# Fitting a nanobody to a Clostridium protein

The target was a protein from Clostridium, listed under the name "No significant y"; the sequence used may represent a single domain.

Target sequence: MAKQNKETTEERKIVKETKYCEVFKAVSIIDDDYYSSIEKIKVKSKNRDEIRFALYKDTFKMERQFIPRSLDLTEKQLLELFGKAIEGKVFSEEFVNLLREKLNKT

The site comprised strand residues Val15, Lys16, Phe24 to Ile30, Tyr34 and Tyr35, together with loop residues Lys13, Ile14, Asp32, Asp33, Asp58, Glu63 and Arg64. The binder was a 126-residue nanobody that reached it with all three CDR loops.

Starting nanobody: QVQLVESGGGLVQAGDSLRLSCAASGRTLSSLTSGWFRQALGKEREFVAVINGLSGSTYYTDSVKGRFTISRDNAKNTVYLQMNSLKPEDTAVYYCARSLYLVPDSPLKESQVDYWGQGTQVTVSS

Predicted complex (target, then binder):
């Protein structure tokens, strides 16, 4: 019985697909011509969900052109990395307090 | 710098059709999620329709399904709301919205909107 391969009965909608991955959700902030994005992806070769941190740019020829490379991590890896950053004080106390507040409002 | 300008509102009779337009300027926004909200007198602003900028998928609030169609023309940086079979209950100020949230099959929340239009009045008489 392979519960790890079980998906929901409804397929997730794909908002963008490439040779390497399917993208299901994306959020971004804009700074000048750049989009900094967090994306929920499925890596086709691994058949595994990952979180992508990606950069895009509006250029003369193309809106929202992908800027290689992205950072792709499982949620487990991302949580481990954030934990280390908090413990090592890579984030300011002000940032951690504000993040805590945003999490409490979910 | 970024501006959204709605047009096409007006006074119509029940059963009529109307098409709203929302033109964006200052920045090309075709990769963003585009949406429409409305606010009737004495009510909270409510979600109406959304189109995903990457996939083109659409989602509608229940009260407008089958009557309203959201569409876009990326060459004109413009989003439309075709409103058919209008009812007096559709009377509201309609607001265009653009968002950096690219989440399918979900209504857009006001807190997720990055750019708003000024609104255009639609009045449907019985």
């Amino acid at each position: 019985m392979a519960k790890q391969n079980k998906e929901t009965t409804e397929e997730r909608k794909i908002v963008k697909e490439t040779k390497y991955c399917e993208v299901f959700k994306a959020v971004s902030i804009i700074d000048d011509d750049y989009y900094s994005s967090i994306e929920k992806i499925k890596v086709k070769s691994k058949n595994r969900d990952e979180i992508r941190f990606a950069l895009y740019k509006d250029t003369f020829k193309m809106e929202r052109q992908f800027i290689p490379r992205s950072l792709d991590l499982t949620e487990k890896q991302l949580l481990e990395l954030f934990g280390k950053a908090i413990e090592g004080k890579v984030f300011s106390e002000e940032f951690v307090n504000l993040l805590r507040e945003k999490l409490n409002k979910t | 710098q970024v501006q959204l300008v709605e047009s096409g509102g007006g006074l119509v009779q029940a059963g009529d059709s109307l098409r709203l337009s929302c033109a964006a300027s200052g920045r090309t926004l075709s990769s963003l999620t585009s949406g429409w909200f409305r606010q009737a007198l004495g009510k909270e602003r409510e979600f109406v329709a959304v189109i995903n900028g990457l996939s083109g998928s659409t989602y509608y609030t229940d009260s407008v399904k089958g009557r309203f169609t959201i569409s876009r023309d990326n060459a004109k940086n413009t989003v439309y709301l075709q409103m058919n079979s209008l009812k007096p209950e559709d009377t509201a100020v309609y607001y265009c919205a653009r968002s950096l949230y690219l989440v399918p099959d979900s209504p857009l929340k006001e807190s997720q909107v990055d750019y708003w239009g000024q609104g255009t009045q639609v009045t449907v008489s019985s």

Residues are numbered sequentially along each chain, not by an antibody scheme. All structures and binding outcomes were computed, and none was tested by experiment. Each design added one mutation to the incumbent, the best nanobody so far, and was compared with it.

## Design 1: P104Q

Pro104 in the nanobody's CDR3 lay against target Lys13 and Val15. Given P104Q, the variant was expected to fall far short of the incumbent in binding. No reliable pose emerged. Proline offers a compact nonpolar ring and restrains the backbone, and flexible, polar glutamine probably replaced neither function.

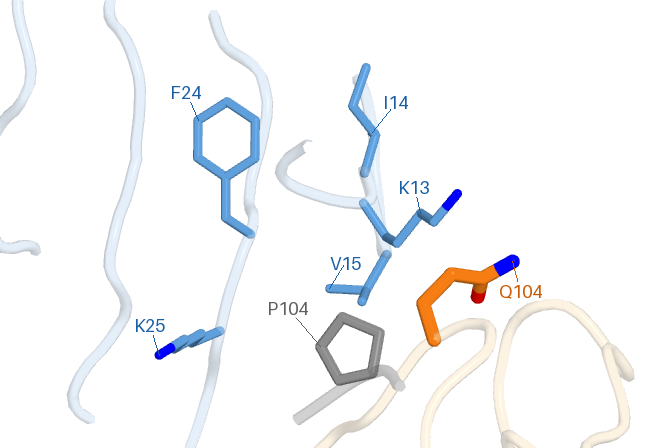
P104Q near target Lys13, Val15 and Lys25, with the old side chain gray, the new one orange and target residues blue. Dashes in these pictures mark polar contacts in a single prediction; the text goes by what most predictions agree on, which may be fewer bonds.

## Design 2: S30N

Ser30 in CDR1 hydrogen-bonded to target Glu63 through both backbone and side chain. With S30N in place, the target was predicted to be engaged better, and this design became the incumbent. Asn30 kept only the backbone bond, so its own contacts did not explain the gain. Elsewhere in the new model, the nanobody's Leu100 made a backbone hydrogen bond with target Ser28, and its Leu54 rested on target Arg64 instead of Val15.

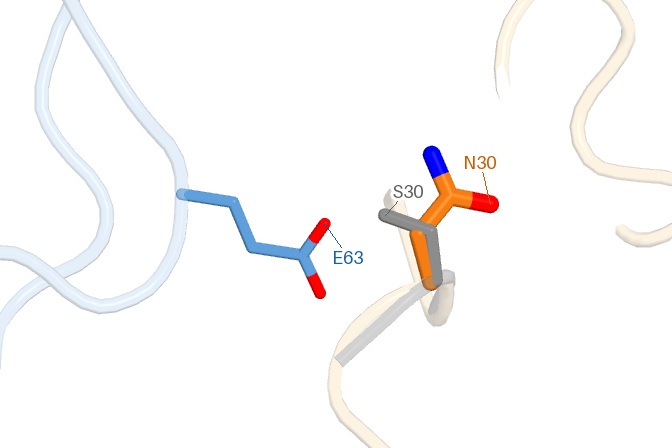
S30N beside target Glu63.

## Design 3: L29A

Leu29 in CDR1 only grazed target Glu63. The L29A change was predicted to hurt binding severely, and the complex could not be modelled with confidence. So marginal a contact hardly accounted for the loss. Leucine may instead have supported the shape of CDR1, a job for which alanine was too small.

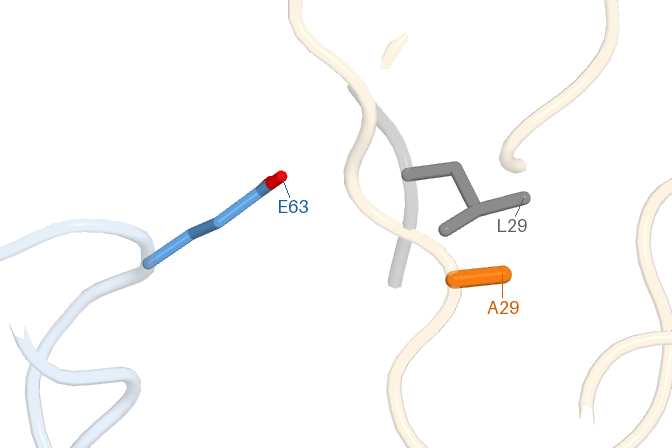
L29A near target Glu63, with the variant laid onto the earlier design's pose.

## Design 4: S55F

Ser55 in CDR2 sat against target Val15. Variant S55F was predicted to lower affinity sharply and had no dependable pose. Although valine is a reasonable partner for a nonpolar group, there was probably too little room for an aromatic ring.

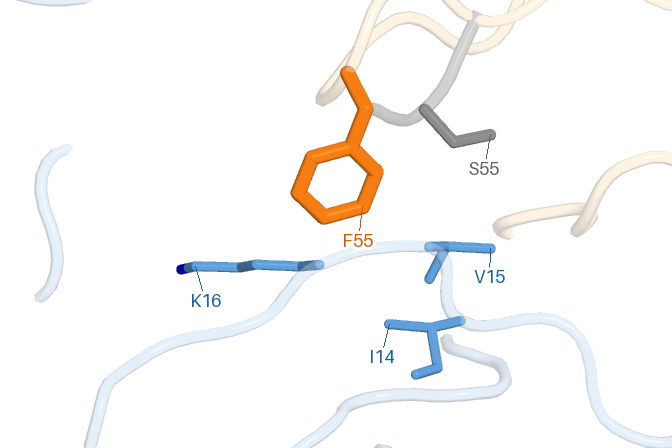
S55F beside target Ile14, Val15 and Lys16.

## Design 5: L102I

Leu102 in CDR3 packed on target Ala26, and their backbones were hydrogen-bonded. Given L102I, the variant was expected to roughly equal the incumbent in binding, and it was not adopted. Ile102 preserved both interactions and also touched target Val15. An aliphatic residue of the same size apparently served equally well, and the extra contact brought no clear advantage.

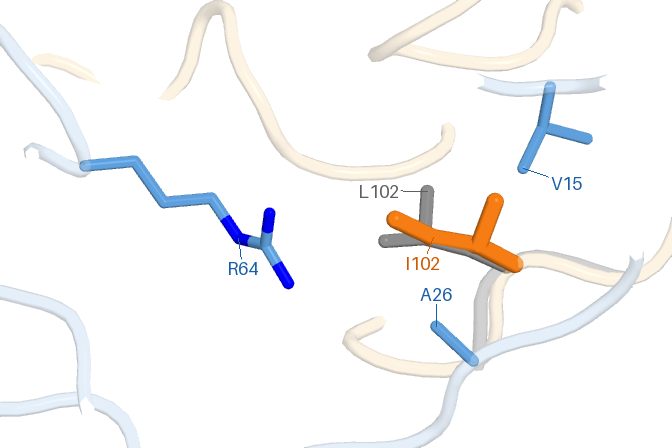
L102I among target Val15, Ala26 and Arg64.

## Design 6: S55L

The nanobody's Ser55, next to target Val15, was now replaced by leucine. With S55L in place, the target was predicted to be engaged worse than by the incumbent. Leu55 touched target Ile14 as well as Val15, yet this wider nonpolar contact did not pay. Leucine cost less than phenylalanine had, consistent with a position that suited a small residue.

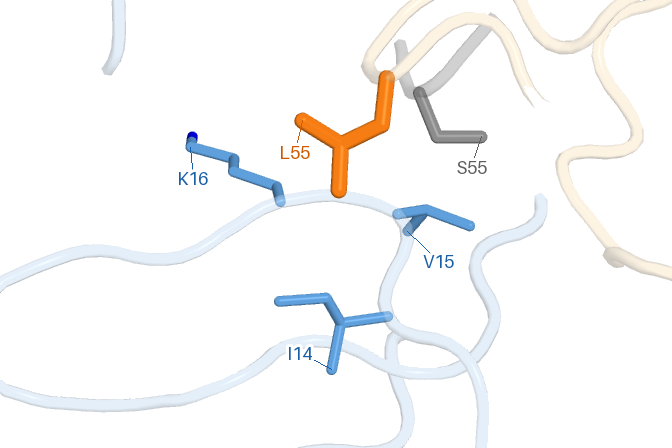
S55L beside target Ile14, Val15 and Lys16.

## Design 7: L100I

Leu100 in CDR3 nestled against target Ser28, Ile29, Ile30 and Tyr35, with a backbone hydrogen bond to Ser28. The L100I change was computed to hurt binding greatly. Ile100 touched target Val27, Ser28 and Ile30, but lost Ile29, Tyr35 and the hydrogen bond. Isoleucine branches closer to the backbone than leucine does, which probably spoiled the fit here even though position 102 had tolerated the same swap.

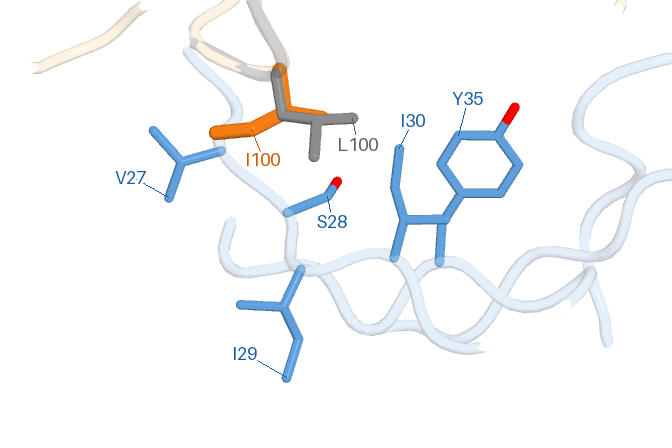
L100I with target Val27, Ser28, Ile29, Ile30 and Tyr35.

## Design 8: L100F

Phenylalanine was next to replace the nanobody's Leu100 on the target patch around Ile30 and Tyr35. Variant L100F was predicted to lower affinity, though less than L100I. Phe100 retained target Ser28, Ile30 and Tyr35, but gave up Ile29 and the backbone bond. The ring plausibly suited the nonpolar surface while being too bulky to let the backbones pair.

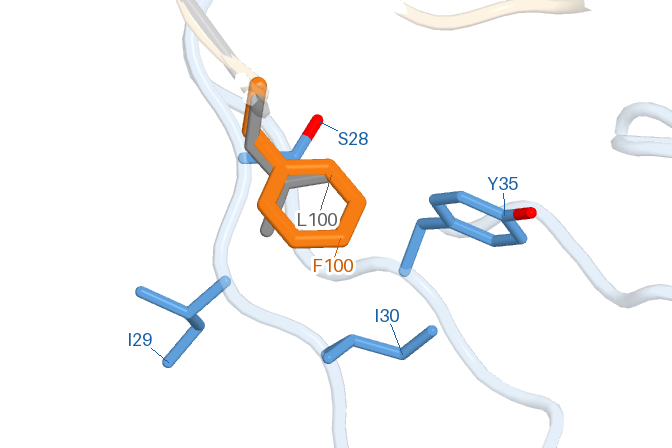
L100F with target Ser28, Ile29, Ile30 and Tyr35.

## Design 9: D105F

Asp105 in CDR3 lay against target Lys13 and formed a salt bridge with it. Given D105F, the variant was expected to fall short of the incumbent in binding. Phe105 still touched the lysine but could not pair with its charge, which suggested that the salt bridge was worth more than packing alone.

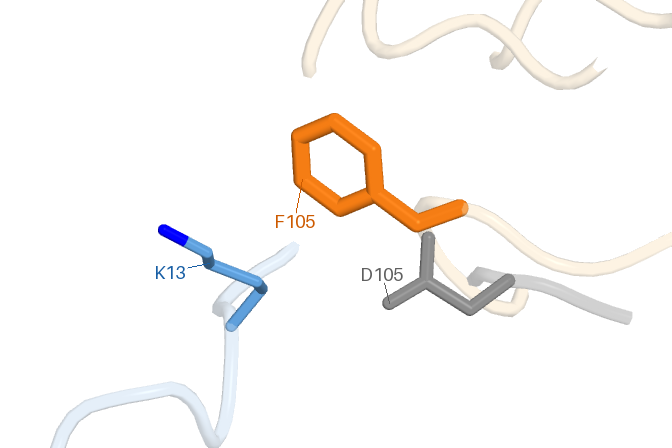
D105F beside target Lys13.

## Design 10: L54Y

Leu54 in CDR2 rested on target Arg64. With L54Y in place, the target was predicted to be engaged far worse. Tyr54 lay against target Lys16 instead, and the nanobody's Ser55 lost contact with target Val15. A new hydrogen bond from nanobody Arg27 to target Tyr35 did not compensate. The larger ring seemed to have displaced CDR2.

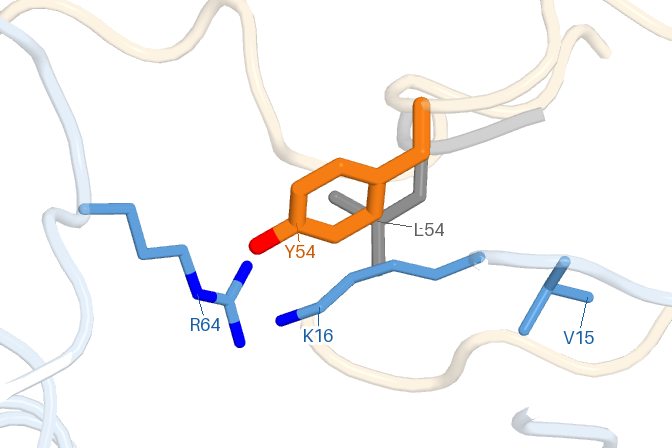
L54Y among target Val15, Lys16 and Arg64.

## Design 11: L100R

Arginine took the place of the nanobody's Leu100, which packed on target Ser28, Ile29, Ile30 and Tyr35. The L100R change was predicted to hurt binding badly, and no credible pose was found. A long, charged side chain was probably costly to strip of water against this largely nonpolar patch.

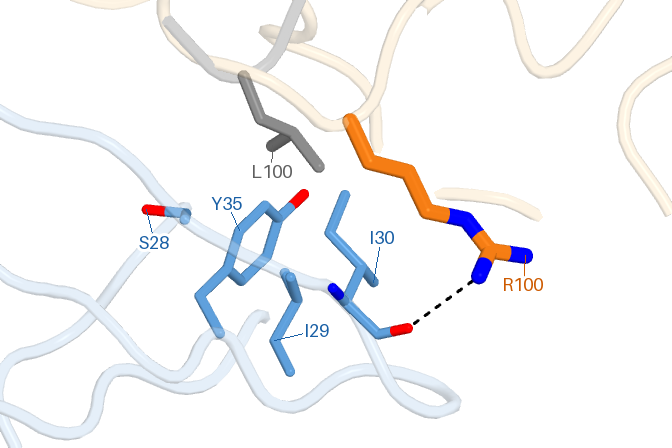
L100R near target Ser28, Ile29, Ile30 and Tyr35.

## Design 12: L100Y

The nanobody's Leu100, on the same target patch, was then changed to tyrosine. Variant L100Y was predicted to lower affinity steeply, leaving the binding pose uncertain. Tyrosine fared worse than phenylalanine, from which it differs only by a hydroxyl group. That group may have added both length and unwelcome polarity.

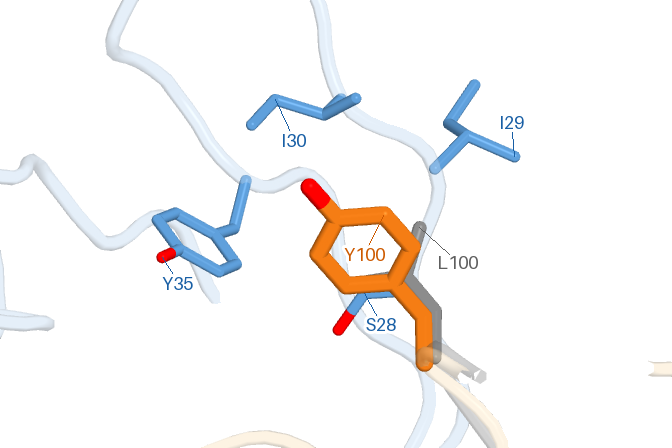
L100Y near target Ser28, Ile29, Ile30 and Tyr35.

## Design 13: V103L

Val103 in CDR3 packed on target Lys25. Given V103L, the variant was expected to surpass the incumbent in binding, and it became the new incumbent, carrying S30N with it. Leu103 had the same partner, so no new contact explained the gain. The longer side chain may have covered the lysine's hydrocarbon stem more fully.

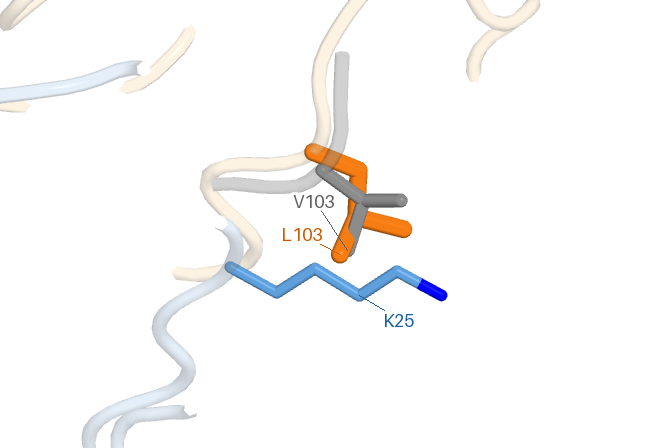
V103L beside target Lys25.

## Design 14: L100K

In the new incumbent, Leu100 still bonded to target Ser28 and packed on Ile29, Ile30 and Tyr35. With L100K in place, the target was predicted to be engaged much more poorly, and no trustworthy pose resulted. Like arginine, lysine probably brought a charge where a compact nonpolar tip was needed.

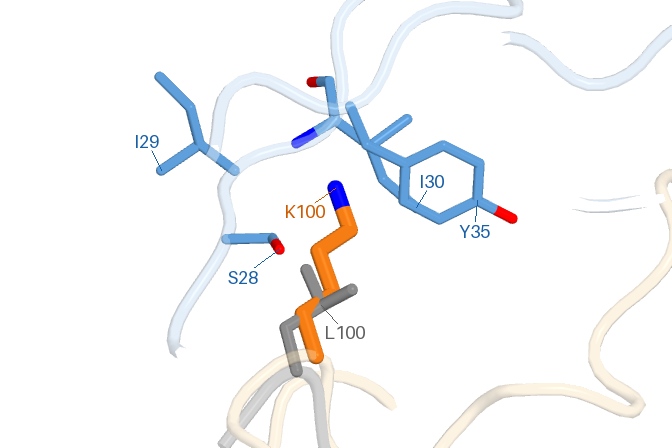
L100K near target Ser28, Ile29, Ile30 and Tyr35, with the variant laid onto the earlier design's pose.

## Design 15: L29R

The nanobody's Leu29, barely in reach of target Glu63, was changed to arginine. The L29R change was predicted to hurt binding, though less than L29A. Arg29 packed on target Ile30 and hydrogen-bonded to the backbone of target Asp32. The nanobody's Arg27 gained a salt bridge to target Asp33 but left Ile30, while its Thr28 left target Glu63. These exchanges suggested a rearranged CDR1, again consistent with leucine supporting the loop.

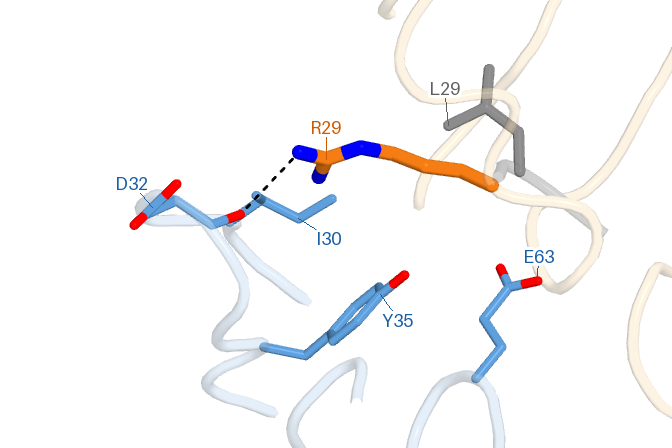
L29R with target Ile30, Asp32, Tyr35 and Glu63.

## Design 16: S31D

Ser31 in CDR1 hydrogen-bonded to target Glu63 through backbone and side chain, and packed on both Glu63 and Arg64. Variant S31D was predicted to lower affinity drastically and could not be placed reliably. Aspartate likely removed a hydrogen-bond donor and repelled the glutamate, despite the nearby arginine.

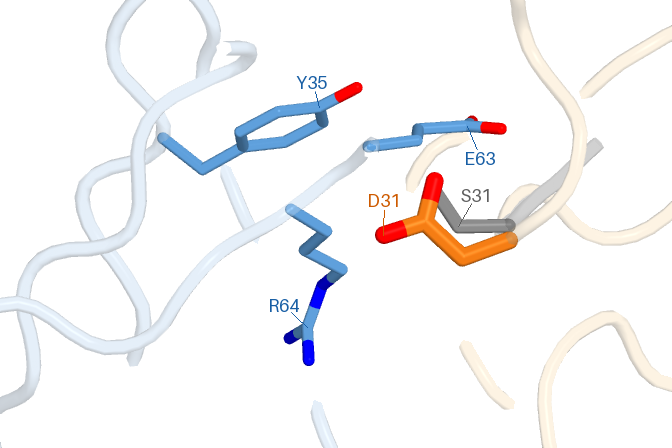
S31D near target Tyr35, Glu63 and Arg64, with the variant laid onto the earlier design's pose.

## Design 17: L102K

The nanobody's Leu102 lay on target Ala26, backbone bonded to backbone. Given L102K, the variant was expected to fall well below the incumbent in binding. The model gave no convincing pose. Isoleucine had been tolerated here, so lysine's charge was the likely problem, both against a nonpolar surface and near the positive target Arg64.

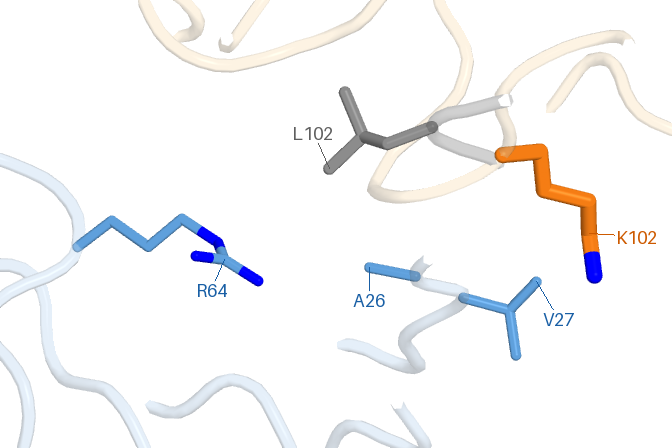
L102K near target Ala26, Val27 and Arg64, with the variant laid onto the earlier design's pose.

## The final design

The best nanobody was design 13, which combined S30N and V103L. It was predicted to bind far better than the starting sequence, although its modelled interface was only moderately confident.

Final nanobody: QVQLVESGGGLVQAGDSLRLSCAASGRTLNSLTSGWFRQALGKEREFVAVINGLSGSTYYTDSVKGRFTISRDNAKNTVYLQMNSLKPEDTAVYYCARSLYLLPDSPLKESQVDYWGQGTQVTVSS

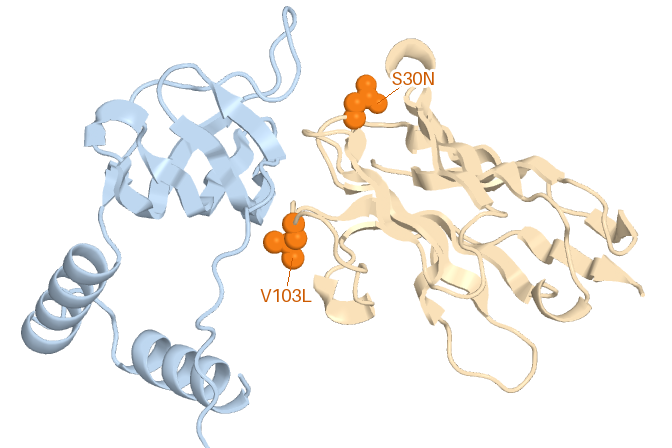
The final complex, with the target pale blue, the nanobody pale orange and the side chains that differ from the start as orange spheres.

## What this target wants from a binder

The predictions favored a CDR3 lying along the target strand from Lys25 to Ile30, with backbone hydrogen bonds to Ala26 and Ser28. At nanobody position 100, leucine was preferred to isoleucine, aromatic rings and positive charges. Position 102 accepted leucine or isoleucine but not lysine, and position 103 did better with leucine than valine. The models also favored keeping Pro104 against target Lys13 and Val15, and the acidic Asp105 paired with Lys13.

In CDR1, the predictions favored Asn30 and the small, neutral donor Ser31 facing target Glu63, with Leu29 retained despite its minimal contact. Nanobody Arg27 formed a salt bridge with target Asp58, and nanobody Tyr101 packed on target Val27, but neither was varied. In CDR2, the models preferred Leu54 on target Arg64 and the small Ser55, which in the final model was backbone-bonded to target Val15.

The changes to avoid, by these predictions, were added bulk in CDR2, an acid at position 31, positive charge at positions 100 and 102, and any substitution that gained a contact by disturbing those already in place.